The starting design was a 119-residue nanobody directed at an Hsp70 family protein from Rhodobacterales, or possibly one domain of it.

Target sequence: MARQSRSLGIDFGTSNSAAGYLVDGQPRLVTMAPGQTTLPSTFFFDFETRRTLIGEGANRALIDGAEGRFMRALKRVLGTSLMHEPRQILNERTTFVAVIARFLAQIKAQAEAQAGAPFDHVLSGRPVVFHGVSDPREAQAQDDLRQCYLAAGFAHVDFMAEPEAAAIASPSVTAVNTSLKEWRACGNRARILSDTIDSR

Starting nanobody: EVQLVESGGGVVQPGGSLRLSCAASGSGFTILQSAWYRQAPGKQRELVALITDTGGTASADSVKGRFTISRVNAKDTVYLQMNSLRPEDTALYYCYMFIFSDWNPDDYWGQGTLVTVSS

Computed backbone of the complex, before any changes:
């Protein structure tokens, strides 16, 4: 007996991330903080509490001078040799796969709390890391991000087709893009085009 | 702070060769990708060639077979060997490095070195 699988759309951006899902065919943005539907793609590992803060919480910890490790723009590390190398934060061994997975898991948890239901499936924007067809890192970046989503607790990971016409034809992407103002915070359609332009 | 130091540009006749070099100064960083871009007057900057931290390379179709990118990790230096130069290769050539430092990645650009190919 298959349970109803719900899909969560995630835009893991270099500077900002967002998420959304459909309710009766209508798009809903995940509220990341009071009054906010975007989340800075920032991380802060607090040395005192041993907790990972993300987004505005990470930014505030940095501004307040808390003792810890601040990280940003980790989307750009996808596809590089650093993704799987063991690294030390304080007294913990980790990898960038695990670090990014914690960020994605918090988005997943926030979305599930808001929706009142689990999300087993993620529909993700493609990670465009470097310019050019044949760039040896593009496929690796997608595989790395898939691993991050799986480690975050998603059972199924799909990536959007090429940004422009194919993405527009998708019912899920089209429905999410209908609220362009709100969805610009998630950045699905406009982000795909923007990521492509920025990467060139 | 990391700085990129470029050298090797100049004036050369068609069919000639030049070797550009770019070194990253400083310590405590990892170079994740190095590349050369070029910009001719009135044109957009374009990728010429890149090399990744694992040795993978890519280059523009217009320079394949003529330009070779390489690196020497011990010197944190990337090179562009430019052979069979043509007048359309005239441009300002920029070194680019994608560098990881302090748990954050960033883009670094050189100031550019001029290559002029004319008879």
């Amino acid at each position: 007996m298959a349970r109803q699988s719900r899909s969560l759309g995630i835009d893991f951006g270099t500077s900002n991330s967002a998420a959304g899902y459909l309710v009766d065919g209508q798009p809903r943005l995940v509220t990341m903080a009071p009054g906010q539907t975007t989340l800075p793609s920032t991380f802060f590992f607090d040395f005192e509490t041993r907790r990972t803060l993300i987004g505005e919480g990470a930014n505030r910890a940095l501004i307040d001078g808390a003792e810890g490790r601040f990280m940003r723009a980790l989307k750009r590390v996808l596809g590089t040799s650093l993704m799987h190398e063991p690294r030390q934060i304080l007294n913990e061994r980790t990898t960038f796969v695990a670090v990014i997975a914690r960020f994605l898991a918090q988005i997943k948890a926030q979305a599930e709390a808001q929706a009142g239901a689990p999300f087993d499936h993620v529909l993700s924007g493609r990670p465009v890391v470097f310019h050019g067809v044949s760039d040896p890192r593009e496929a690796q970046a997608q595989d790395d991000l898939r691993q991050c989503y799986l480690a975050a607790g998603f059972a199924h990971v799909d990536f959007m087709a090429e940004p422009e016409a194919a993405a527009i034809a998708s019912p899920s992407v089209t429905a999410v893009n209908t609220s362009l103002k709100e969805w610009r915070a998630c950045g699905n359609r406009a982000r795909i085009l923007s990521d492509t332009i920025d990467s060139r | 702070e990391v700085q990129l130091v470029e050298s090797g540009g100049g004036v050369v006749q068609p069919g000639g060769s030049l070797r550009l070099s770019c070194a990253a100064s400083g310590s405590g960083f990892t170079i994740l990708q190095s590349a050369w871009y070029r910009q001719a007057p009135g044109k957009q900057r374009e990728l010429v060639a890149l090399i990744t931290d694992t040795g993978g390379t890519a280059s523009a179709d217009s320079v394949k077979g003529r330009f070779t990118i390489s690196r020497v990790n011990a010197k944190d230096t990337v090179y562009l060997q430019m052979n069979s130069l043509r007048p359309e290769d005239t441009a300002l050539y920029y070194c680019y490095m994608f560098i990881f430092s302090d748990w954050n990645p960033d883009d670094y650009w050189g100031q550019g070195t001029l290559v002029t190919v004319s008879s």

All structures and effects on binding were computed estimates, not measurements. Numbering is sequential along each chain and follows no antibody scheme.

CDR3 supplied much of the interface. Its Phe100, Trp103 and Pro105 covered a largely nonpolar target surface that included Met71, Val77, Leu82, Ile89 and Phe96, while its Asp106 and Asp107 formed salt bridges with target Arg72 and Arg76. Leu32 of CDR1 rested on target Thr80 and Leu82. In CDR2, Thr52 lay against target Pro136 and Arg137, and Asp53 hydrogen-bonded to target Ser81.

## Round 1: T52D+D53I

With T52D+D53I, predicted affinity was compromised. Binder Asp52 kept threonine's contact with target Arg137 but lost Pro136 and brought a negative charge near target Asp135. Binder Ile53, having no polar side chain, gave up the hydrogen bonds to target Ser81. Either change could have been responsible, and neither was kept.

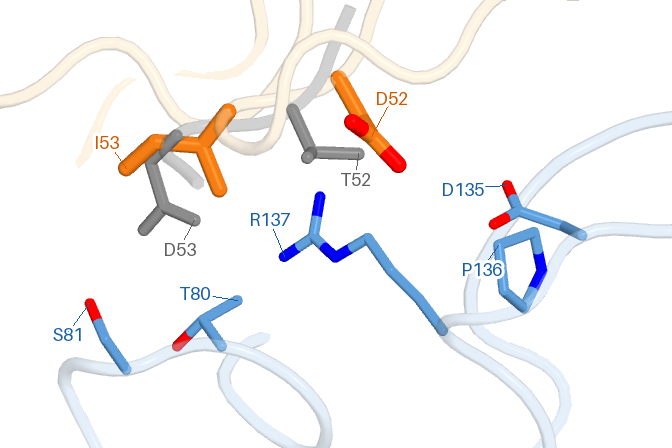
T52D+D53I near target Ser81, Asp135, Pro136 and Arg137, with old side chains in gray, new ones in orange and target residues in blue. Dashes in these pictures mark polar contacts in a single prediction; the text goes by what most predictions agree on, which may be fewer bonds.

## Round 2: T52D+F98Y

Where T52D+F98Y was made, modelled affinity fell sharply. Binder Asp52 again lost target Pro136. Binder Tyr98 added hydrogen bonds to target Arg76, where phenylalanine had only packed, but binder Tyr96 lost its own bond to that arginine. New hydrogen bonds need not bring a net gain, and the pair was discarded.

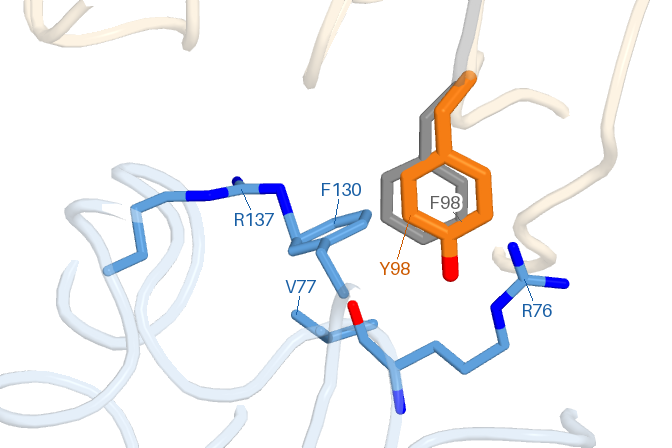
F98Y with target Arg76, Val77, Phe130 and Arg137.

## Round 3: D53F

D53F was evaluated for its effect on binding, and the prediction was strongly unfavorable. The binder's aspartate had hydrogen-bonded to both the backbone and side chain of target Ser81. Phenylalanine only grazed that serine and the nanobody shifted, suggesting that those bonds helped position it. The aspartate stayed.

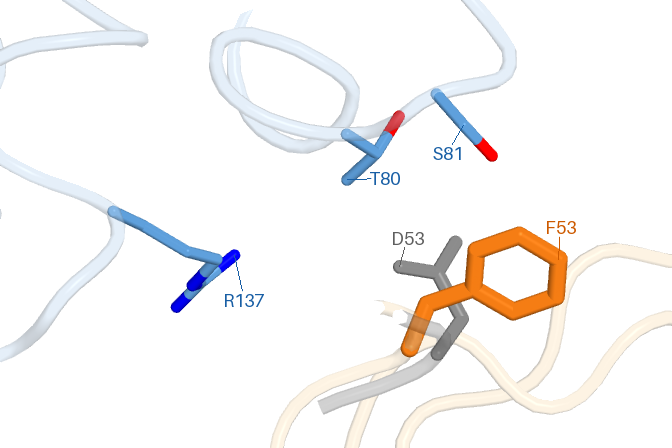
D53F with target Thr80, Ser81 and Arg137.

## Round 4: L50P+T54I

Under L50P+T54I, predicted binding suffered. Neither binder position had engaged the target firmly, and the replacements merely brushed it, proline at target Phe130 and isoleucine at Gly79 and Ser81. These contacts explained little, although proline may have strained the binder's backbone. Both were dropped.

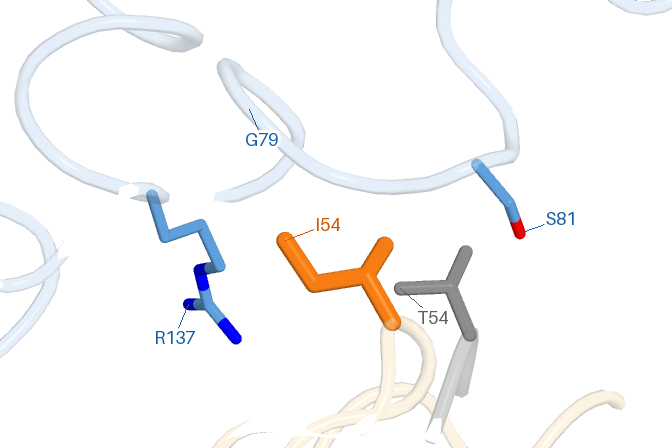
T54I with target Gly79, Ser81 and Arg137.

## Round 5: G56D+F100M

Computed affinity for G56D+F100M was essentially unaltered. Binder Met100 kept phenylalanine's contacts with target Leu82 and Phe96 and exchanged Arg87 for Val77, so a flexible nonpolar chain seemed acceptable there. Binder Asp56 settled against target Pro136, while binder Trp103 lost target Gln88. The starting sequence remained the working design.

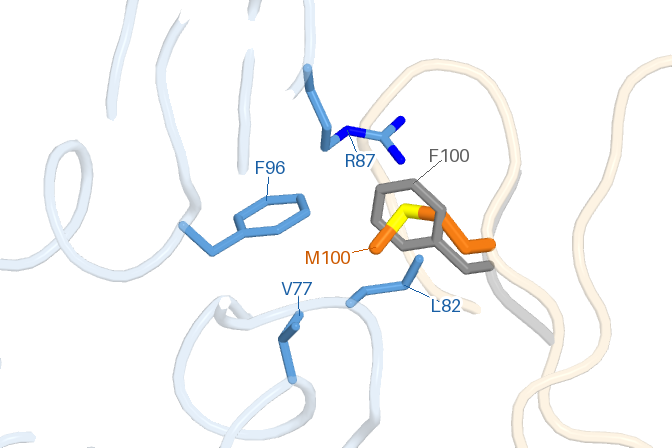
F100M with target Val77, Leu82, Arg87 and Phe96.

## Round 6: L50N+W103Q

When L50N+W103Q was introduced, expected affinity declined. Binder Gln103 hydrogen-bonded to the target backbone at Gln88 and Leu90 but surrendered much of tryptophan's packing, including that on target Ile89 and Phe96. Binder Asn50 scarcely reached target Asp135. Losing the broad indole ring was the likelier cost, and the pair was rejected.

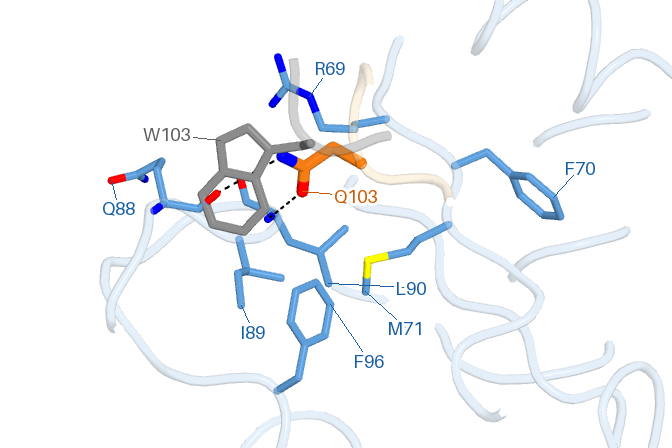
W103Q with target Arg69, Met71, Gln88, Ile89, Leu90 and Phe96.

## Round 7: D102K

D102K was assessed, and its predicted effect on binding was favorable. Neither the old nor the new side chain held a steady target contact, leaving no direct explanation. Elsewhere, binder Gln33 gained a hydrogen bond to target Asp135 and binder Leu50 met target His131, while binder Trp103 lost target Met71 and Arg87. D102K entered the working design.

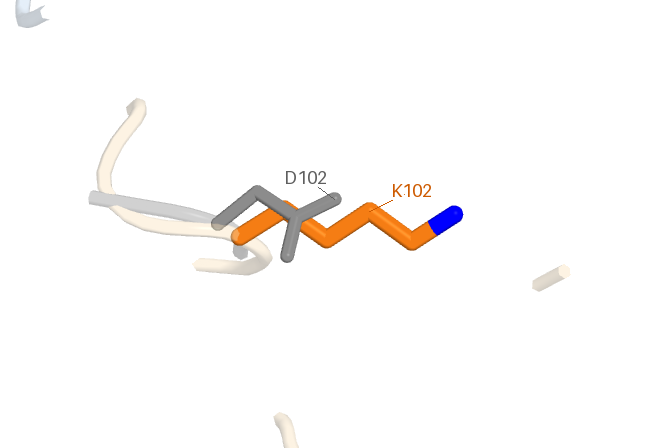
D102K, with no target residue near enough to be drawn.

## Round 8: T30R+Q33E

With T30R+Q33E, modelled binding improved. Where threonine had hardly reached the target, binder Arg30 formed a salt bridge with target Glu85, hydrogen-bonded to Ser81 and lay against Leu82. Binder Glu33 traded glutamine's hydrogen bonds to target Asp135 and Arg137 for one to His131, and sat near the like charge of Asp135. Arginine's reach plausibly helped, but the effects were not separated. Both were carried forward.

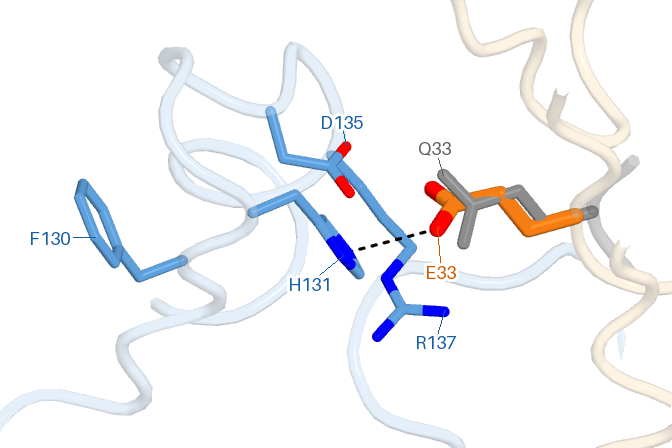
Q33E with target Phe130, His131, Asp135 and Arg137.

## Round 9: E33N+G56D

Predicted affinity for E33N+G56D was reduced. The shorter binder Asn33 rested on target Arg137 without glutamate's bond to His131, and binder Leu50 lost target Asp135. Relief of the like-charge pairing apparently did not compensate, nor did binder Asp56 meeting target Pro136. The working design was unchanged.

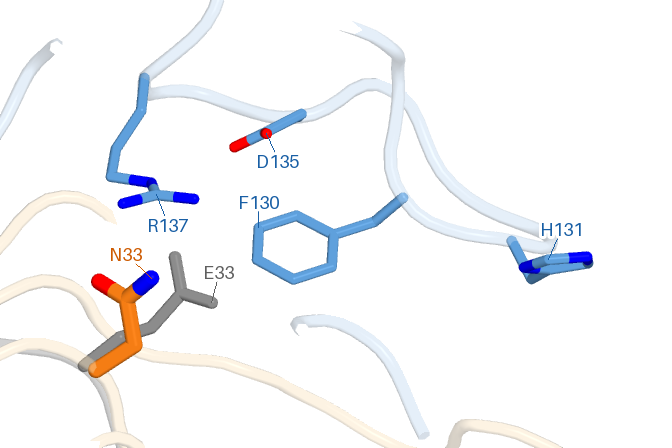
E33N with target Phe130, His131, Asp135 and Arg137.

## Round 10: D53N+S59N

Where D53N+S59N was made, computed affinity dropped steeply. Binder Asn53 still hydrogen-bonded to target Ser81 but lost the bond to its backbone and the packing on Thr80 and Ser81. Binder position 59 skimmed target Val133 as before. This suggested that even a similarly sized amide was a poor substitute for the carboxylate. Neither mutation was retained.

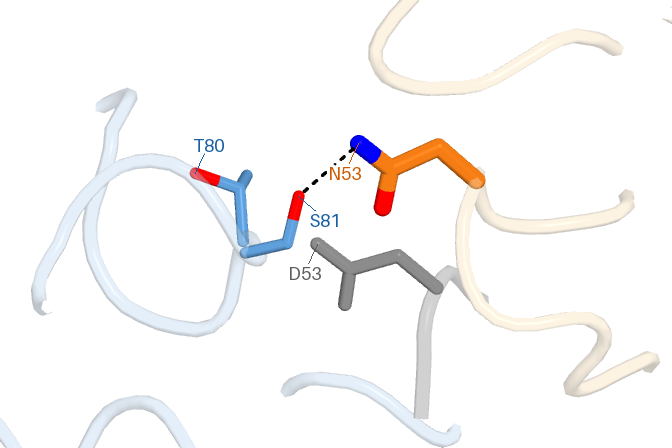
D53N with target Thr80 and Ser81.

## Round 11: G56S+D107Q

G56S+D107Q was evaluated, and the binding prediction was unfavorable. Binder Gln107 lay against target Arg76 and Phe130 but, being neutral, could not preserve aspartate's salt bridge to the arginine. That loss probably outweighed new packing, including that of binder Ser56 on target Pro136. The pair was set aside.

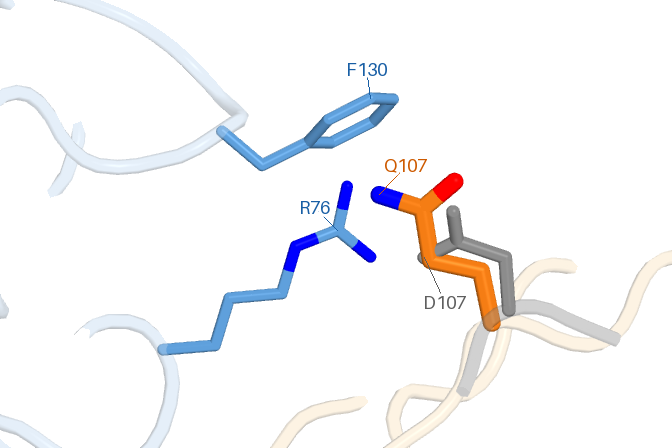
D107Q with target Arg76 and Phe130.

## Round 12: L50I

In the case of L50I, predicted binding was practically unaffected. Isoleucine kept leucine's contacts with target His131 and Pro136 and lost Asp135, while binder Ala58 gained target Pro136. The exchange appeared even, and leucine stayed in the working design.

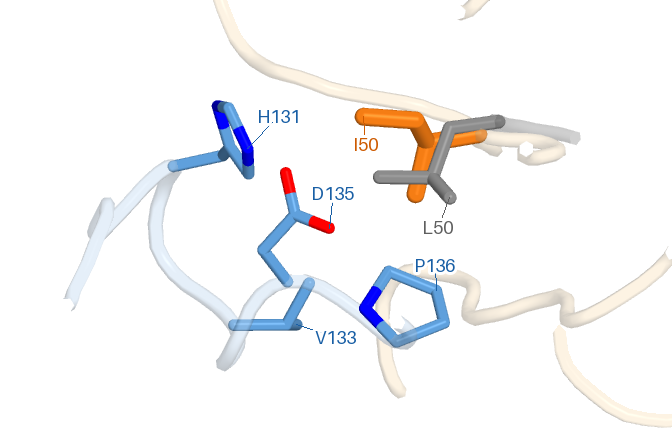
L50I with target His131, Val133, Asp135 and Pro136.

## Round 13: P105F

Modelled affinity for P105F was compromised. Phenylalanine kept proline's contact with target Val77 and reached Phe96 but left Ala73, and binder Phe100 lost its own hold on target Val77. The larger ring may have crowded its neighbor, or the loop may have missed proline's rigidity. Proline was retained.

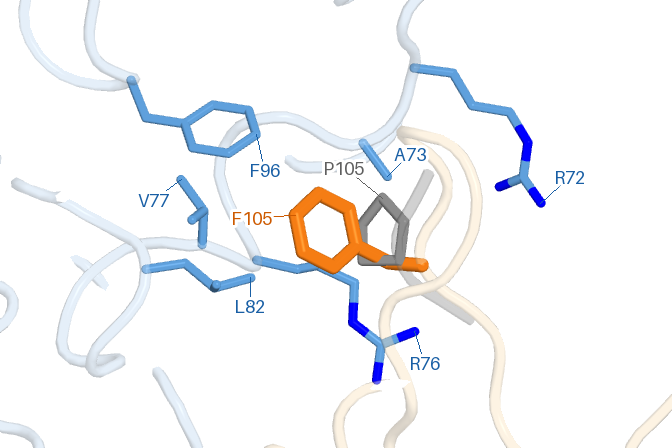
P105F with target Ala73, Val77, Leu82 and Phe96.

## Round 14: A58L+P105V

With A58L+P105V in place, expected affinity fell. Binder Leu58 remained as peripheral as alanine had been. Binder Val105 met target Arg76 instead of Ala73 and Val77, and binder Phe100 again lost target Val77. Since a small replacement echoed the large one, loop shape seemed a better explanation than crowding, though A58L may have contributed. Both were discarded.

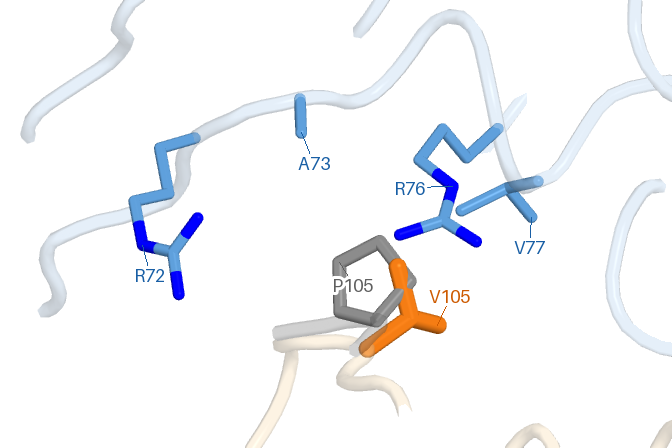
P105V with target Arg72, Ala73, Arg76 and Val77.

## Round 15: D53W+D107E

D53W+D107E was assessed, and its computed effect on binding was severely unfavorable. The nanobody could not be placed reliably, so no new contacts could be read. Tryptophan presumably forfeited aspartate's bonds to target Ser81, but the effect of lengthening the acid facing target Arg76 remained unknown. The working design stood.

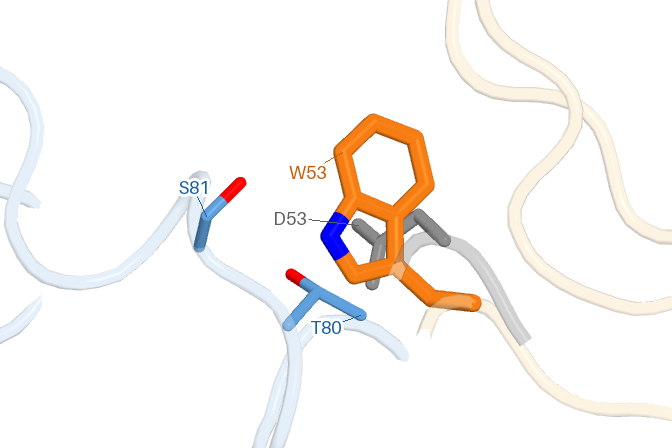
D53W with target Thr80 and Ser81.

## Round 16: R30T+W103Y

Under R30T+W103Y, predicted binding suffered. Binder Thr30 kept target Leu82 but lost the salt bridge to Glu85 and the hydrogen bond to Ser81. Binder Tyr103 still met target Arg69 and Met71 but, unlike tryptophan, missed Arg87, Ile89 and Phe96. Either loss of reach could have mattered, and neither mutation was kept.

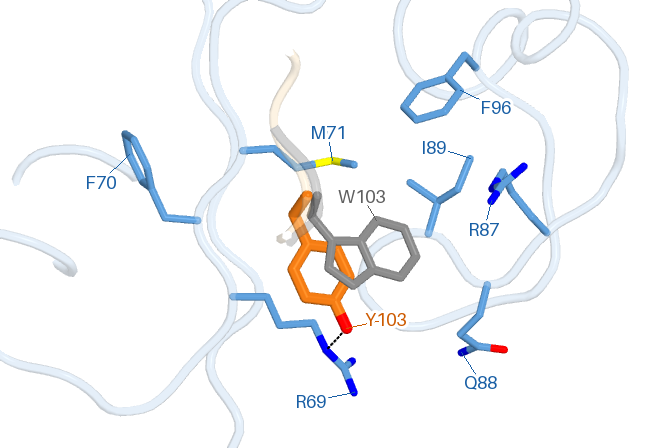
W103Y with target Arg69, Met71, Arg87, Ile89 and Phe96.

## Round 17: L50G

Computed affinity for L50G was greatly reduced. Binder Leu50 had been resting against target His131, Asp135 and Pro136, and glycine maintained none of those contacts. Removing the side chain probably left a gap and may also have loosened the binder's backbone. The mutation was rejected.

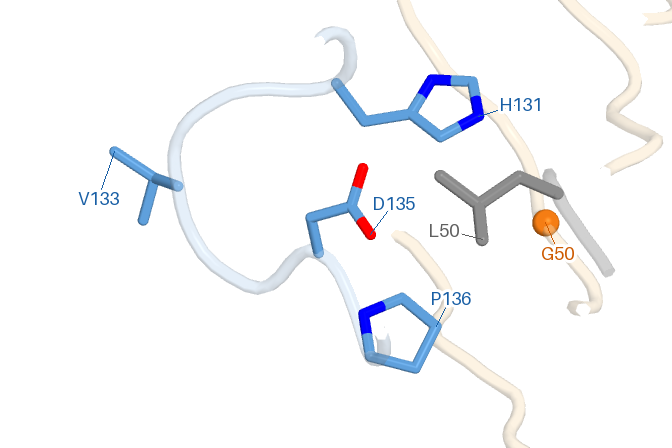
L50G with target His131, Val133, Asp135 and Pro136.

## Round 18: L50I+F98L

Where L50I+F98L was made, predicted affinity climbed. Binder Ile50 retained only target Pro136, and binder Leu98 lay against target Arg76 as phenylalanine had. Binder Glu33 and Ala58 gained packing on target Arg137 and Pro136, respectively, although binder Pro105 lost target Val77 and binder Arg30 neared the like charge of target Arg87. Because L50I alone had been neutral, the gain pointed to F98L, by itself or together with L50I, though the contacts did not clearly explain it. Both were kept.

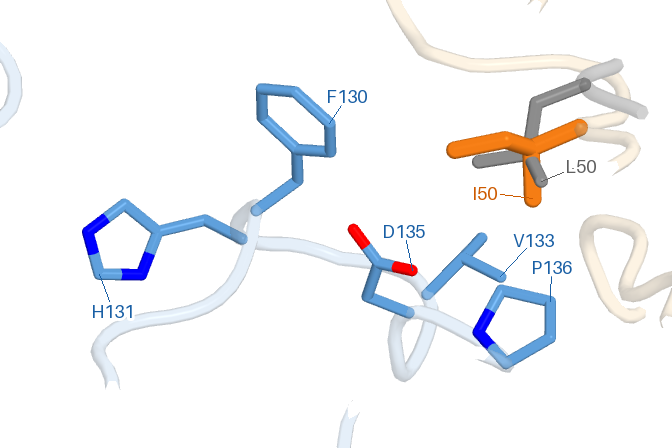
L50I with target Phe130, His131, Val133, Asp135 and Pro136.

## The final design

The best design carried T30R+Q33E+L50I+F98L+D102K. It was predicted to bind far better than the start, through a confidently modelled interface.

Final nanobody: EVQLVESGGGVVQPGGSLRLSCAASGSGFRILESAWYRQAPGKQRELVAIITDTGGTASADSVKGRFTISRVNAKDTVYLQMNSLRPEDTALYYCYMLIFSKWNPDDYWGQGTLVTVSS

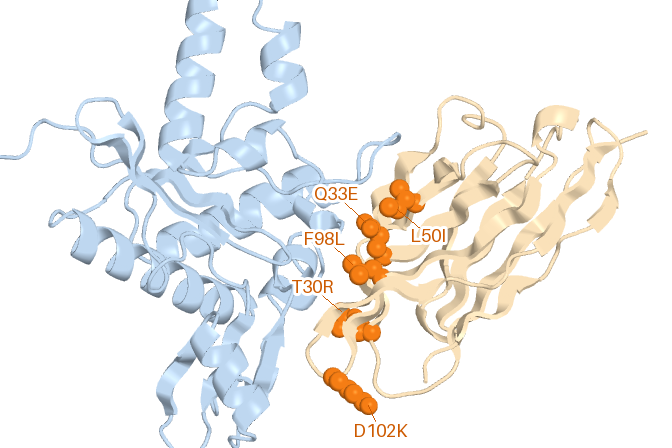
The final complex, with the target in pale blue, the binder in pale orange and side chains that differ from the start as orange spheres.

The predictions favored a binder that combined precise polar contacts with nonpolar cover. The clearest preference was for binder Asp53 at target Ser81, since every variant replacing it fared worse. Binder Glu33, Asp106 and Asp107 paired with target Arg137, Arg72 and Arg76, respectively, and binder Arg30 with target Glu85. The target surface around Phe96 suited the binder's broad Trp103 and a nonpolar side chain at 100, with proline preferred at 105. Elsewhere on the binder, the predictions favored leucine or isoleucine at 50, leucine at 98 alongside Ile50 and, for unclear reasons, lysine at 102.

On the binder, the predictions argued against replacing Asp53 or Pro105 or stripping the side chain from position 50. Less certainly, because the evidence came from paired mutations, they also disfavored shrinking Trp103, neutralizing Asp107 and placing an acid at position 52, near target Asp135.